The starting design is an antibody Fv directed at a WYL domain-containing protein.

Target: MNGLIAAAIEQRRLLKLVYSAGSRIVEPHVYGRTSDSKELLRCYQLAGESASRHRAGWKLLRARDVAAIEVLDVRFEPRAGYKPGDPAIRQVFARV

Starting design: VH: EVQLQQSGTVLARPGASVKMSCEASGYTLTDALIHWVKQRPGQGLEWIGAIFFRYRYASYIQKFKGKAKLTAVTSTTSVYMELSSLTNEDSAVYYCTLDLGAGFLEYWGQGTLVTVSA VL: EIVLTQSPVTLSVTPGDSVSLSCRASRDISNNVHWFQQTSHESPRLLIKYKNKLESGIPSRFSGSGSGTDFTLSINSVETEDFGMYFCQQSFTTLTTFGGGTKLEIK

The two are predicted to dock like this:
Amino acid sequence: MNGLIAAAIEQRRLLKLVYSAGSRIVEPHVYGRTSDSKELLRCYQLAGESASRHRAGWKLLRARDVAAIEVLDVRFEPRAGYKPGDPAIRQVFARV
Amino acid sequence: EVQLQQSGTVLARPGASVKMSCEASGYTLTDALIHWVKQRPGQGLEWIGAIFFRYRYASYIQKFKGKAKLTAVTSTTSVYMELSSLTNEDSAVYYCTLDLGAGFLEYWGQGTLVTVSA
Amino acid sequence: EIVLTQSPVTLSVTPGDSVSLSCRASRDISNNVHWFQQTSHESPRLLIKYKNKLESGIPSRFSGSGSGTDFTLSINSVETEDFGMYFCQQSFTTLTTFGGGTKLEIK
């Protein structure tokens, strides 16, 4: 369990997620574990890498792929239409 | 095509403040960052800070905290940098550059020359 | 704040030579290093992103390698338009930084 992700969700603060090659700026909404022990982060991506194009949108990211995390001193409100239940996330560590 | 247009040359006295602009075209800045970079004559590139346009959230390297102030106007595609308490050490070319959140600085403005002289 | 140290400070070569420029980070930055060229009187130009990804429009004689803290920009068979300054940038942290630069000059 990554405490920075959990704290950012509880405080409703943006995250910069840095990968081995690339980064994203996101609004983290739900963080937890799957039935096969993978840790997932449901977030709304504001900026950064995209597989097909640079676009904001909902993402389900694996926590273990993240090389570094910075909590930004910027608050956000949960997105309209946000659904807190995610069937992939069986054990919730934090949610907005 | 993405272009960054910077404001013109500034001549200033020591102790004054200067405010320069960076305007984007060919891209909507909403989910982008504008970085600012200083280069004194014959010197290397020195990162000042960046502003995340949507939140007007700015980060600065320690050396420039209190010296530089980054702002954005949401009704335009413009960001601004203000330098305060000018000395001759602030005489440089200042570049703005666009980061789409991926971290690399692909698009650069033409630079703004600031000259500080008594 | 992550310090990038570039070496050598100056490299004098003849066109046709192959060269390597070093960028060393004060801590592990994974592959979050980018390389820029700056010729006289112009803005910096992105050459390589994320260690080894060639930017569109950049000649294939440029390449990058390394990992962690130790990165290299290579130019295979230097051409006359290649002379100028070269900088590395790290994007591992929000407080991004540049190296001090390497001047590539004609011998």
């Amino acid at each position: 369990m990554n405490g920075l992700i959990a704290a950012a969700i509880e405080q409703r603060r943006l995250l910069k997620l840095v990968y081995s090659a690339g980064s994203r700026i996101v609004e983290p909404h739900v963080y937890g574990r799957t039935s096969d022990s993978k840790e997932l982060l449901r977030c709304y991506q504001l900026a950064g890498e995209s597989a097909s194009r640079h676009r904001a949108g909902w993402k389900l990211l694996r926590a273990r792929d993240v090389a570094a995390i910075e909590v930004l001193d910027v608050r956000f409100e949960p997105r309209a239409g946000y659904k807190p239940g995610d069937p992939a996330i069986r054990q919730v560590f934090a949610r907005v | 095509e993405v272009q960054l247009q910077q404001s013109g040359t500034v001549l200033a006295r020591p102790g004054a403040s200067v405010k320069m602009s960076c305007e984007a075209s060919g891209y909507t800045l909403t989910d982008a960052l504008i970085h600012w970079v200083k280069q004194r004559p014959g010197q290397g590139l020195e990162w000042i800070g960046a502003i995340f346009f949507r939140y007007r959230y700015a980060s600065y390297i320690q050396k420039f905290k209190g010296k530089a102030k980054l702002t954005a106007v949401t009704s335009t595609t413009s960001v601004y940098m203000e330098l305060s308490s000018l000395t001759n050490e602030d005489s440089a070319v200042y570049y703005c550059t666009l980061d789409l959140g991926a971290g690399f600085l692909e698009y650069w403005g033409q630079g703004t020359l600031v000259t500080v002289s008594a | 704040e992550i310090v990038l140290t570039q070496s050598p400070v100056t490299l004098s070569v003849t066109p046709g030579d192959s060269v390597s420029l070093s960028c060393r980070a004060s801590r592990d930055i994974s592959n979050n290093v980018h390389w820029f060229q700056q010729t006289s009187h112009e803005s910096p130009r992105l050459l390589i992103k994320y260690k080894n990804k060639l930017e569109s429009g950049i000649p294939s004689r440029f390449s990058g390698s390394g990992s962690g803290t130790d990165f290299t920009l290579s130019i295979n068979s230097v051409e006359t338009e290649d002379f100028g300054m070269y900088f590395c940038q790290q994007s591992f942290t929000t407080l991004t930084t540049f190296g001090g630069g390497t001047k590539l000059e004609i011998k």

Each chain is numbered sequentially, and residues without a heavy-chain or light-chain label belong to the target. All structures and changes in binding here come from computation, not experiment.

Heavy-chain F52, Y55 and Y57 in CDR-H2 cover a largely nonpolar patch that includes L14, I25, L46 and V74, while CDR-H3 hydrogen-bonds to S23 and G48. Light-chain CDR-L1 and CDR-L2 meet the stretch from Y19 to G22, and CDR-L3 reaches V18, A68 and E70. This design is the current lead at the outset.

Light-chain Y50 in CDR-L2 rests against A21 and G22. Does Y50F make the antibody a weaker binder?

Prediction: Not weaker, just about equivalent. The phenylalanine keeps G22 but leaves A21, suggesting that the hydroxyl adds little here. The current lead stays.

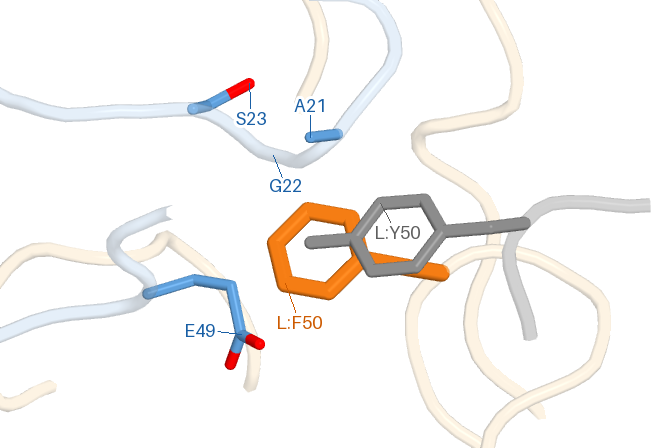
Light-chain Y50F beside A21, G22, S23 and E49, with the old side chain gray, the new one orange and target residues blue. Dashes in these pictures mark polar contacts in a single prediction; the text counts only contacts that most of the models share.

Heavy-chain Y57 lies against D73 and V74, and light-chain T94 hydrogen-bonds to E70 through both backbone and side chain. Would heavy-chain Y57V + light-chain T94G hurt how the antibody sticks?

Prediction: No, likely no real effect. The valine retains only V74, and the glycine just grazes E70. The lost contacts may be worth little, or the mutations may offset each other. Neither is kept.

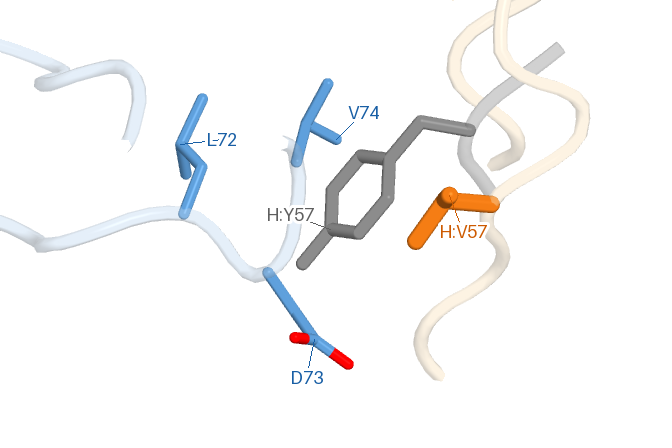
Heavy-chain Y57V near L72, D73 and V74.

Heavy-chain D31 in CDR-H1 touches L46, and light-chain Y50 touches A21 and G22. Does heavy-chain D31L + light-chain Y50K compromise recognition of the target?

Prediction: Yes, recognition is compromised. The leucine still meets L46, and the lysine trades G22 for a salt bridge with E49, but heavy-chain Y55 loses its hydrogen bond to E27. The new charge pair may not repay such losses. Neither mutation can be blamed alone, and both are dropped.

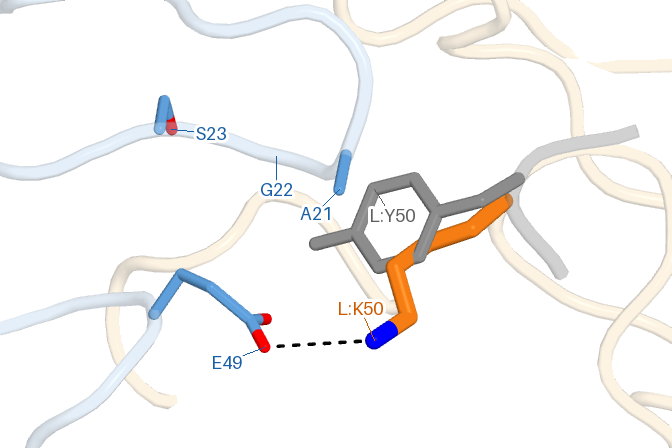
Light-chain Y50K near A21, G22, S23 and E49.

Light-chain T94 in CDR-L3 holds E70 with its backbone and its hydroxyl. Is T94V an upgrade?

Prediction: Yes, a large upgrade. Valine has threonine's shape with a methyl in place of the hydroxyl. It keeps the backbone bond and packs against E70 and L72, so the site appears to prefer a nonpolar group. Elsewhere, heavy-chain F52 also reaches L72, and heavy-chain D31 forms a salt bridge with R79. This variant becomes the current lead.

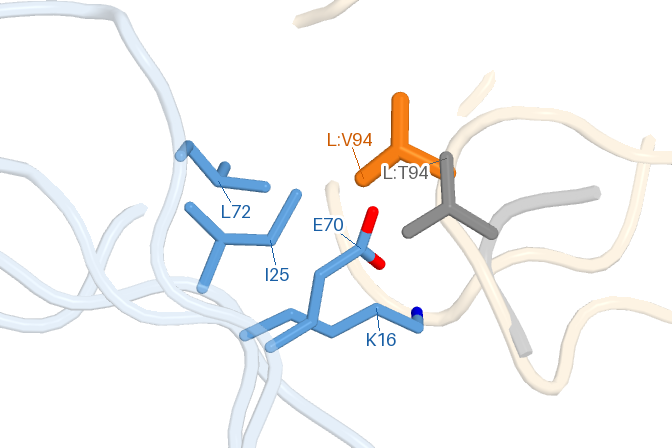
Light-chain T94V among K16, I25, E70 and L72.

In the current lead, heavy-chain L33 in CDR-H1 leans on I25. Would the antibody bind more weakly with L33V?

Prediction: Yes, more weakly. Valine hardly reaches I25, and heavy-chain F52 loses L14. The shorter side chain probably leaves the nonpolar patch underfilled, so leucine stays.

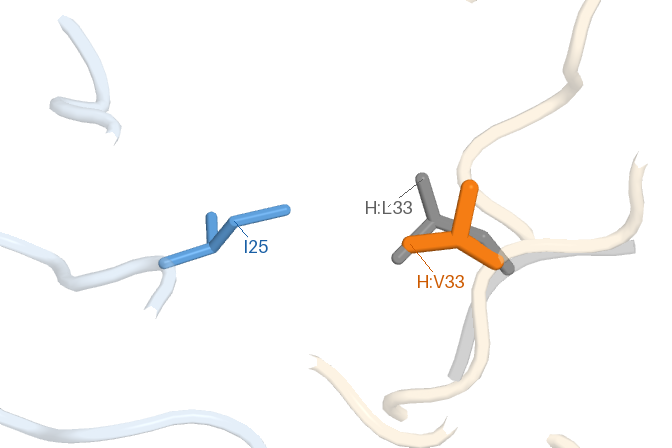
Heavy-chain L33V beside I25.

Light-chain S30 in CDR-L1 only brushes V18, Y19, S20 and A67. Would S30F hurt the antibody's grip?

Prediction: No, it should make little difference. The ring settles against V18 and A67, but light-chain N31, N32 and Y50 each give up a contact along Y19 to A21. Gains and losses may cancel, and the mutation is not kept.

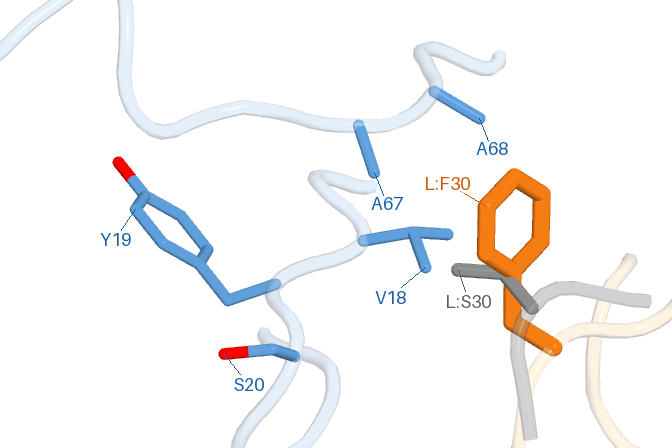
Light-chain S30F near V18, Y19, S20, A67 and A68.

Heavy-chain Y57 now hydrogen-bonds to D73 as well as lying against D73 and V74. Does Y57L impair recognition?

Prediction: Yes, severely. Leucine keeps only V74, and both the heavy-chain D31 salt bridge to R79 and the light-chain N32 bond to S23 disappear. Valine also gave up D73 without an overall cost, though in a different background and with a partner mutation, so that loss alone does not explain the drop. Tyrosine stays.

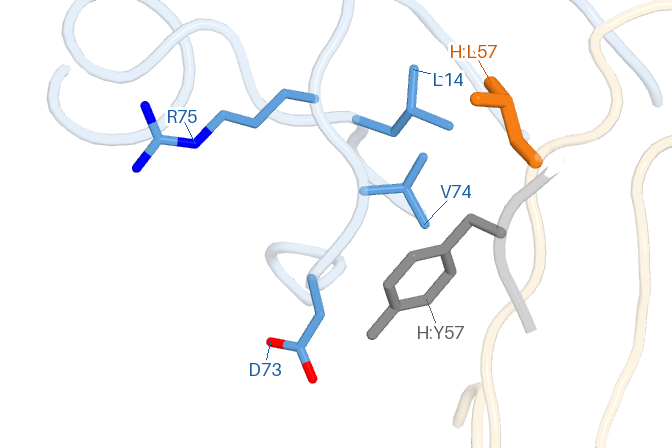
Heavy-chain Y57L near L14, D73, V74 and R75.

Light-chain N32 hydrogen-bonds to S23 and the Y19 backbone, while light-chain K53 touches A21 and bonds to its backbone. Is light-chain N32W + K53L an upgrade?

Prediction: No, a steep downgrade, with no reliable binding arrangement to inspect. Neither new side chain can be expected to reproduce the old bonds, and tryptophan may crowd the target loop. Their separate effects are unknown, and both are discarded.

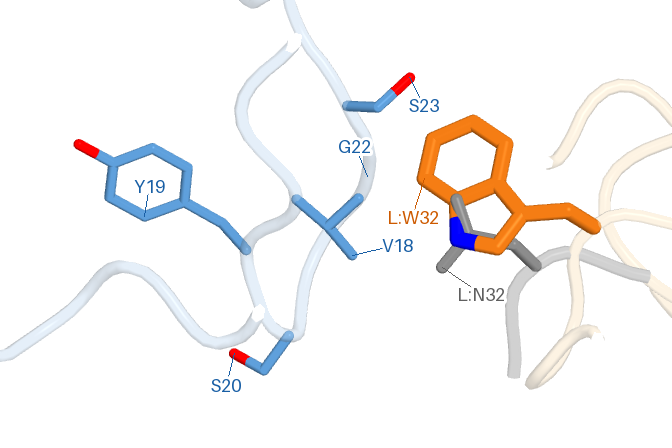
Light-chain N32W with V18, Y19, S20, G22 and S23.

Heavy-chain Y55 contacts L14 and V74 and hydrogen-bonds to E27, and light-chain T93 rests on E70. Might heavy-chain Y55E + light-chain T93D make this a weaker binder?

Prediction: Yes, far weaker, and the modelled complex is too uncertain to show contacts. Each mutation puts a negative charge where the old residue met a glutamate, and one removes an aromatic ring from the nonpolar patch. Either could be responsible. The current lead stands.

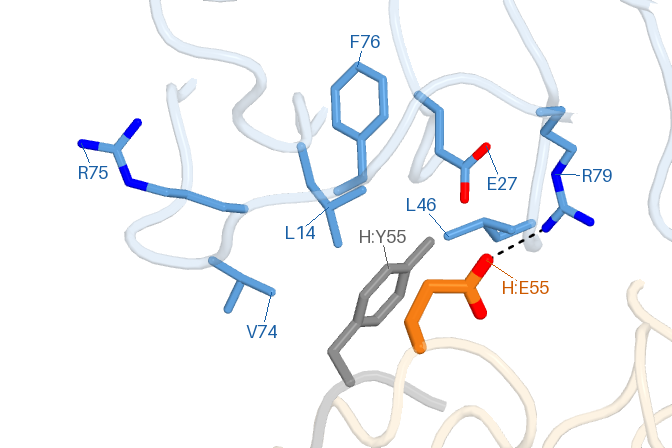
Heavy-chain Y55E with L14, E27, L46, V74, R75, F76 and R79.

Light-chain S91 in CDR-L3 bonds to K16 through its backbone. Would S91L hurt binding?

Prediction: Yes, it should hurt badly, and the antibody can no longer be placed with confidence. Leucine could in principle make the same backbone bond, so the contact does not explain this. The extra bulk may distort the loop. Serine is retained.

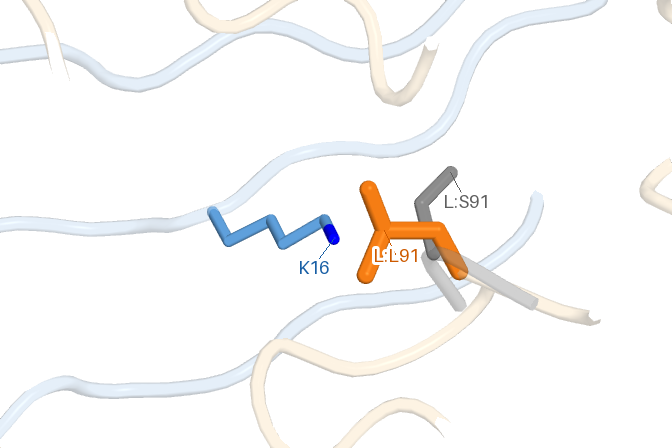
Light-chain S91L with K16.

Heavy-chain A102 in CDR-H3 touches G48, and light-chain V94 sits against E70 and L72. Does heavy-chain A102G + light-chain V94S compromise recognition?

Prediction: Yes, recognition suffers. The glycine backbone bonds to S23 and the serine hydroxyl to E70, but neither light-chain S94 nor heavy-chain F52 packs against L72. This fits the nonpolar preference seen with light-chain T94V, although the glycine may share the blame. Neither mutation goes forward.

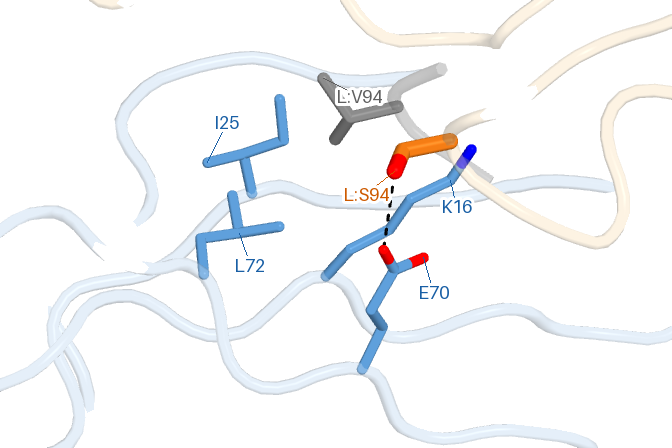
Light-chain V94S among K16, I25, E70 and L72.

Heavy-chain F52 spans L14, I25, L72 and V74, whereas light-chain S30 skims V18 to S20 and A67. Is heavy-chain F52L + light-chain S30D an upgrade?

Prediction: No, a downgrade. The leucine exchanges the ring's whole footprint for L46, and the aspartate remains at the fringe near S20 and A67. Poorer coverage of the nonpolar patch is a plausible cause, but the pair does not isolate it. Both are set aside.

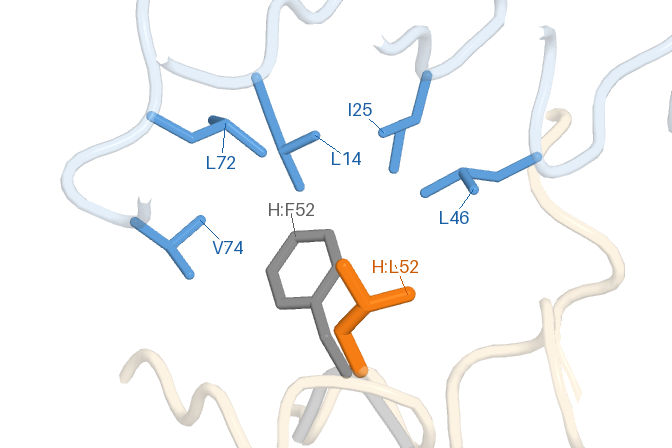
Heavy-chain F52L among L14, I25, L46, L72 and V74.

In CDR-H3, heavy-chain G101 shares a backbone hydrogen bond with A47, and heavy-chain F104 makes only glancing contact with E49. Does heavy-chain G101A + F104Y make for a weaker binder?

Prediction: Not weaker; stronger, in fact. The alanine nestles against I25, L46 and A47 in place of that bond, while the tyrosine stays marginal at E49. A methyl filling nonpolar space could explain the gain, though neither mutation is tested alone. Both are carried into the new current lead.

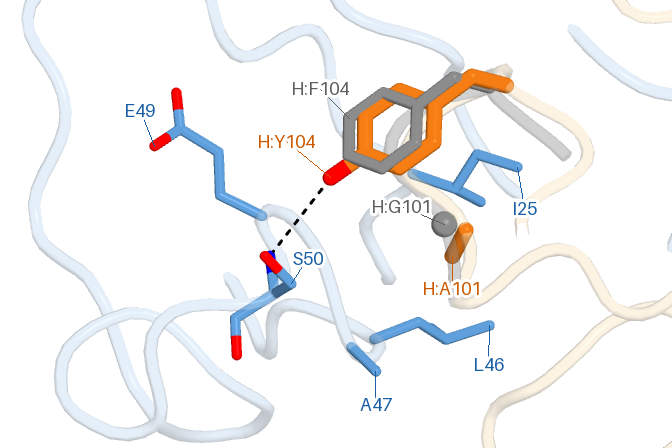
Heavy-chain G101A + F104Y near I25, L46, A47, E49 and S50.

Heavy-chain A102 still rests on G48. Would A102T hurt how the antibody sticks?

Prediction: No, likely no real effect. Threonine makes the same contact, and light-chain K53 regains a bond to the A21 backbone. There seems to be room for the larger side chain but little for it to gain, so alanine stays.

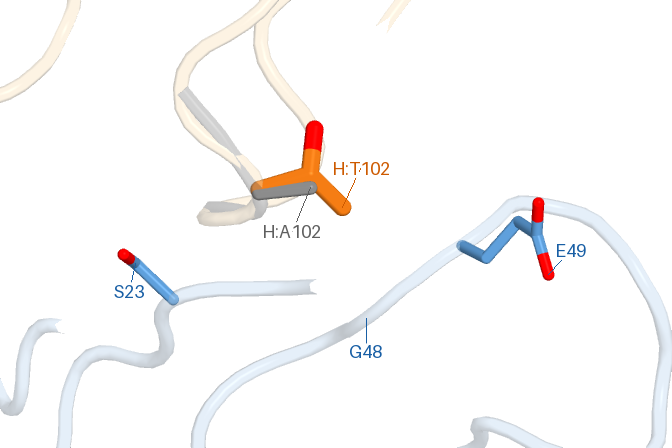
Heavy-chain A102T near S23, G48 and E49.

Heavy-chain Y57 lies across D73 and V74 in the current lead. Does Y57K compromise recognition?

Prediction: No, recognition is essentially unaffected. Lysine keeps both contacts and adds a salt bridge with D73. Its long side chain may stand in for the ring, with the exposed charge pair adding little. The mutation is not adopted.

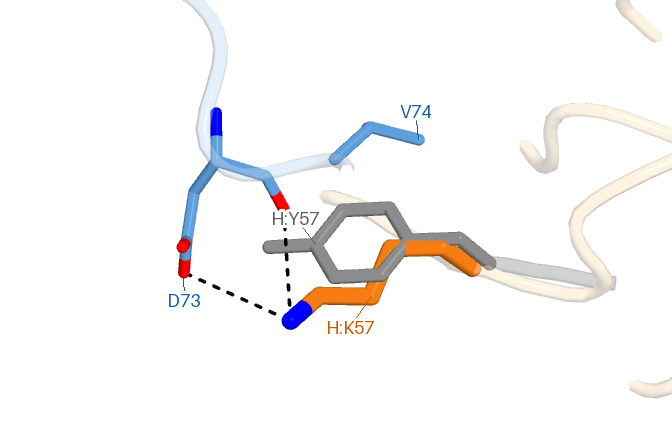
Heavy-chain Y57K beside D73 and V74.

The best design overall combines light-chain T94V with heavy-chain G101A + F104Y. It is predicted to bind far better than the starting design, with a confidently modelled interface.

Final design: VH: EVQLQQSGTVLARPGASVKMSCEASGYTLTDALIHWVKQRPGQGLEWIGAIFFRYRYASYIQKFKGKAKLTAVTSTTSVYMELSSLTNEDSAVYYCTLDLAAGYLEYWGQGTLVTVSA VL: EIVLTQSPVTLSVTPGDSVSLSCRASRDISNNVHWFQQTSHESPRLLIKYKNKLESGIPSRFSGSGSGTDFTLSINSVETEDFGMYFCQQSFTVLTTFGGGTKLEIK

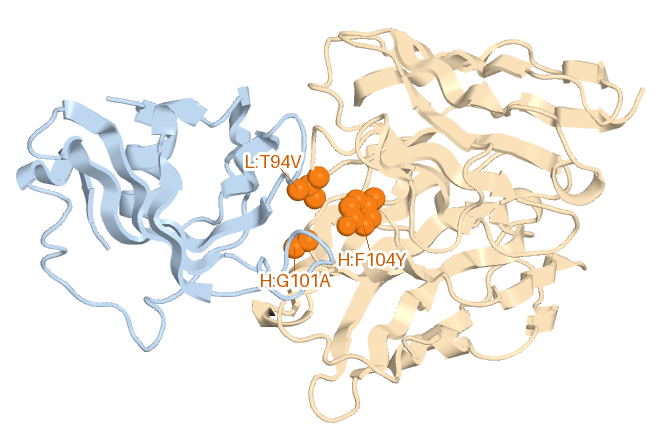
The final complex, with the target pale blue, the binder pale orange and side chains that differ from the start as orange spheres.

The predictions favor close nonpolar coverage of L14, I25, L46, L72 and V74. The clearest support is for valine at light-chain 94, which reaches L72 while its backbone holds E70, and for leucine over valine at heavy-chain 33. With less certainty, because the evidence comes from paired mutations, they favor phenylalanine at heavy-chain 52, tyrosine at heavy-chain 55 for its packing and its bond to E27, and alanine at heavy-chain 101 alongside tyrosine at 104.

Around that patch, the favored design keeps small or polar partners: light-chain S91 by K16, light-chain N32 at Y19 and S23, and heavy-chain D31 opposite R79. Heavy-chain 57 accepts tyrosine or lysine, while light-chain F30, light-chain F50 and heavy-chain T102 are each tolerated without benefit. The predictions argue against leucine at heavy-chain 57 or light-chain 91 and, more tentatively, against bulky or greasy replacements facing Y19 to S23 and acidic residues facing E27 or E70. An extra hydrogen bond or salt bridge is not, by itself, a reason to expect tighter binding to this target.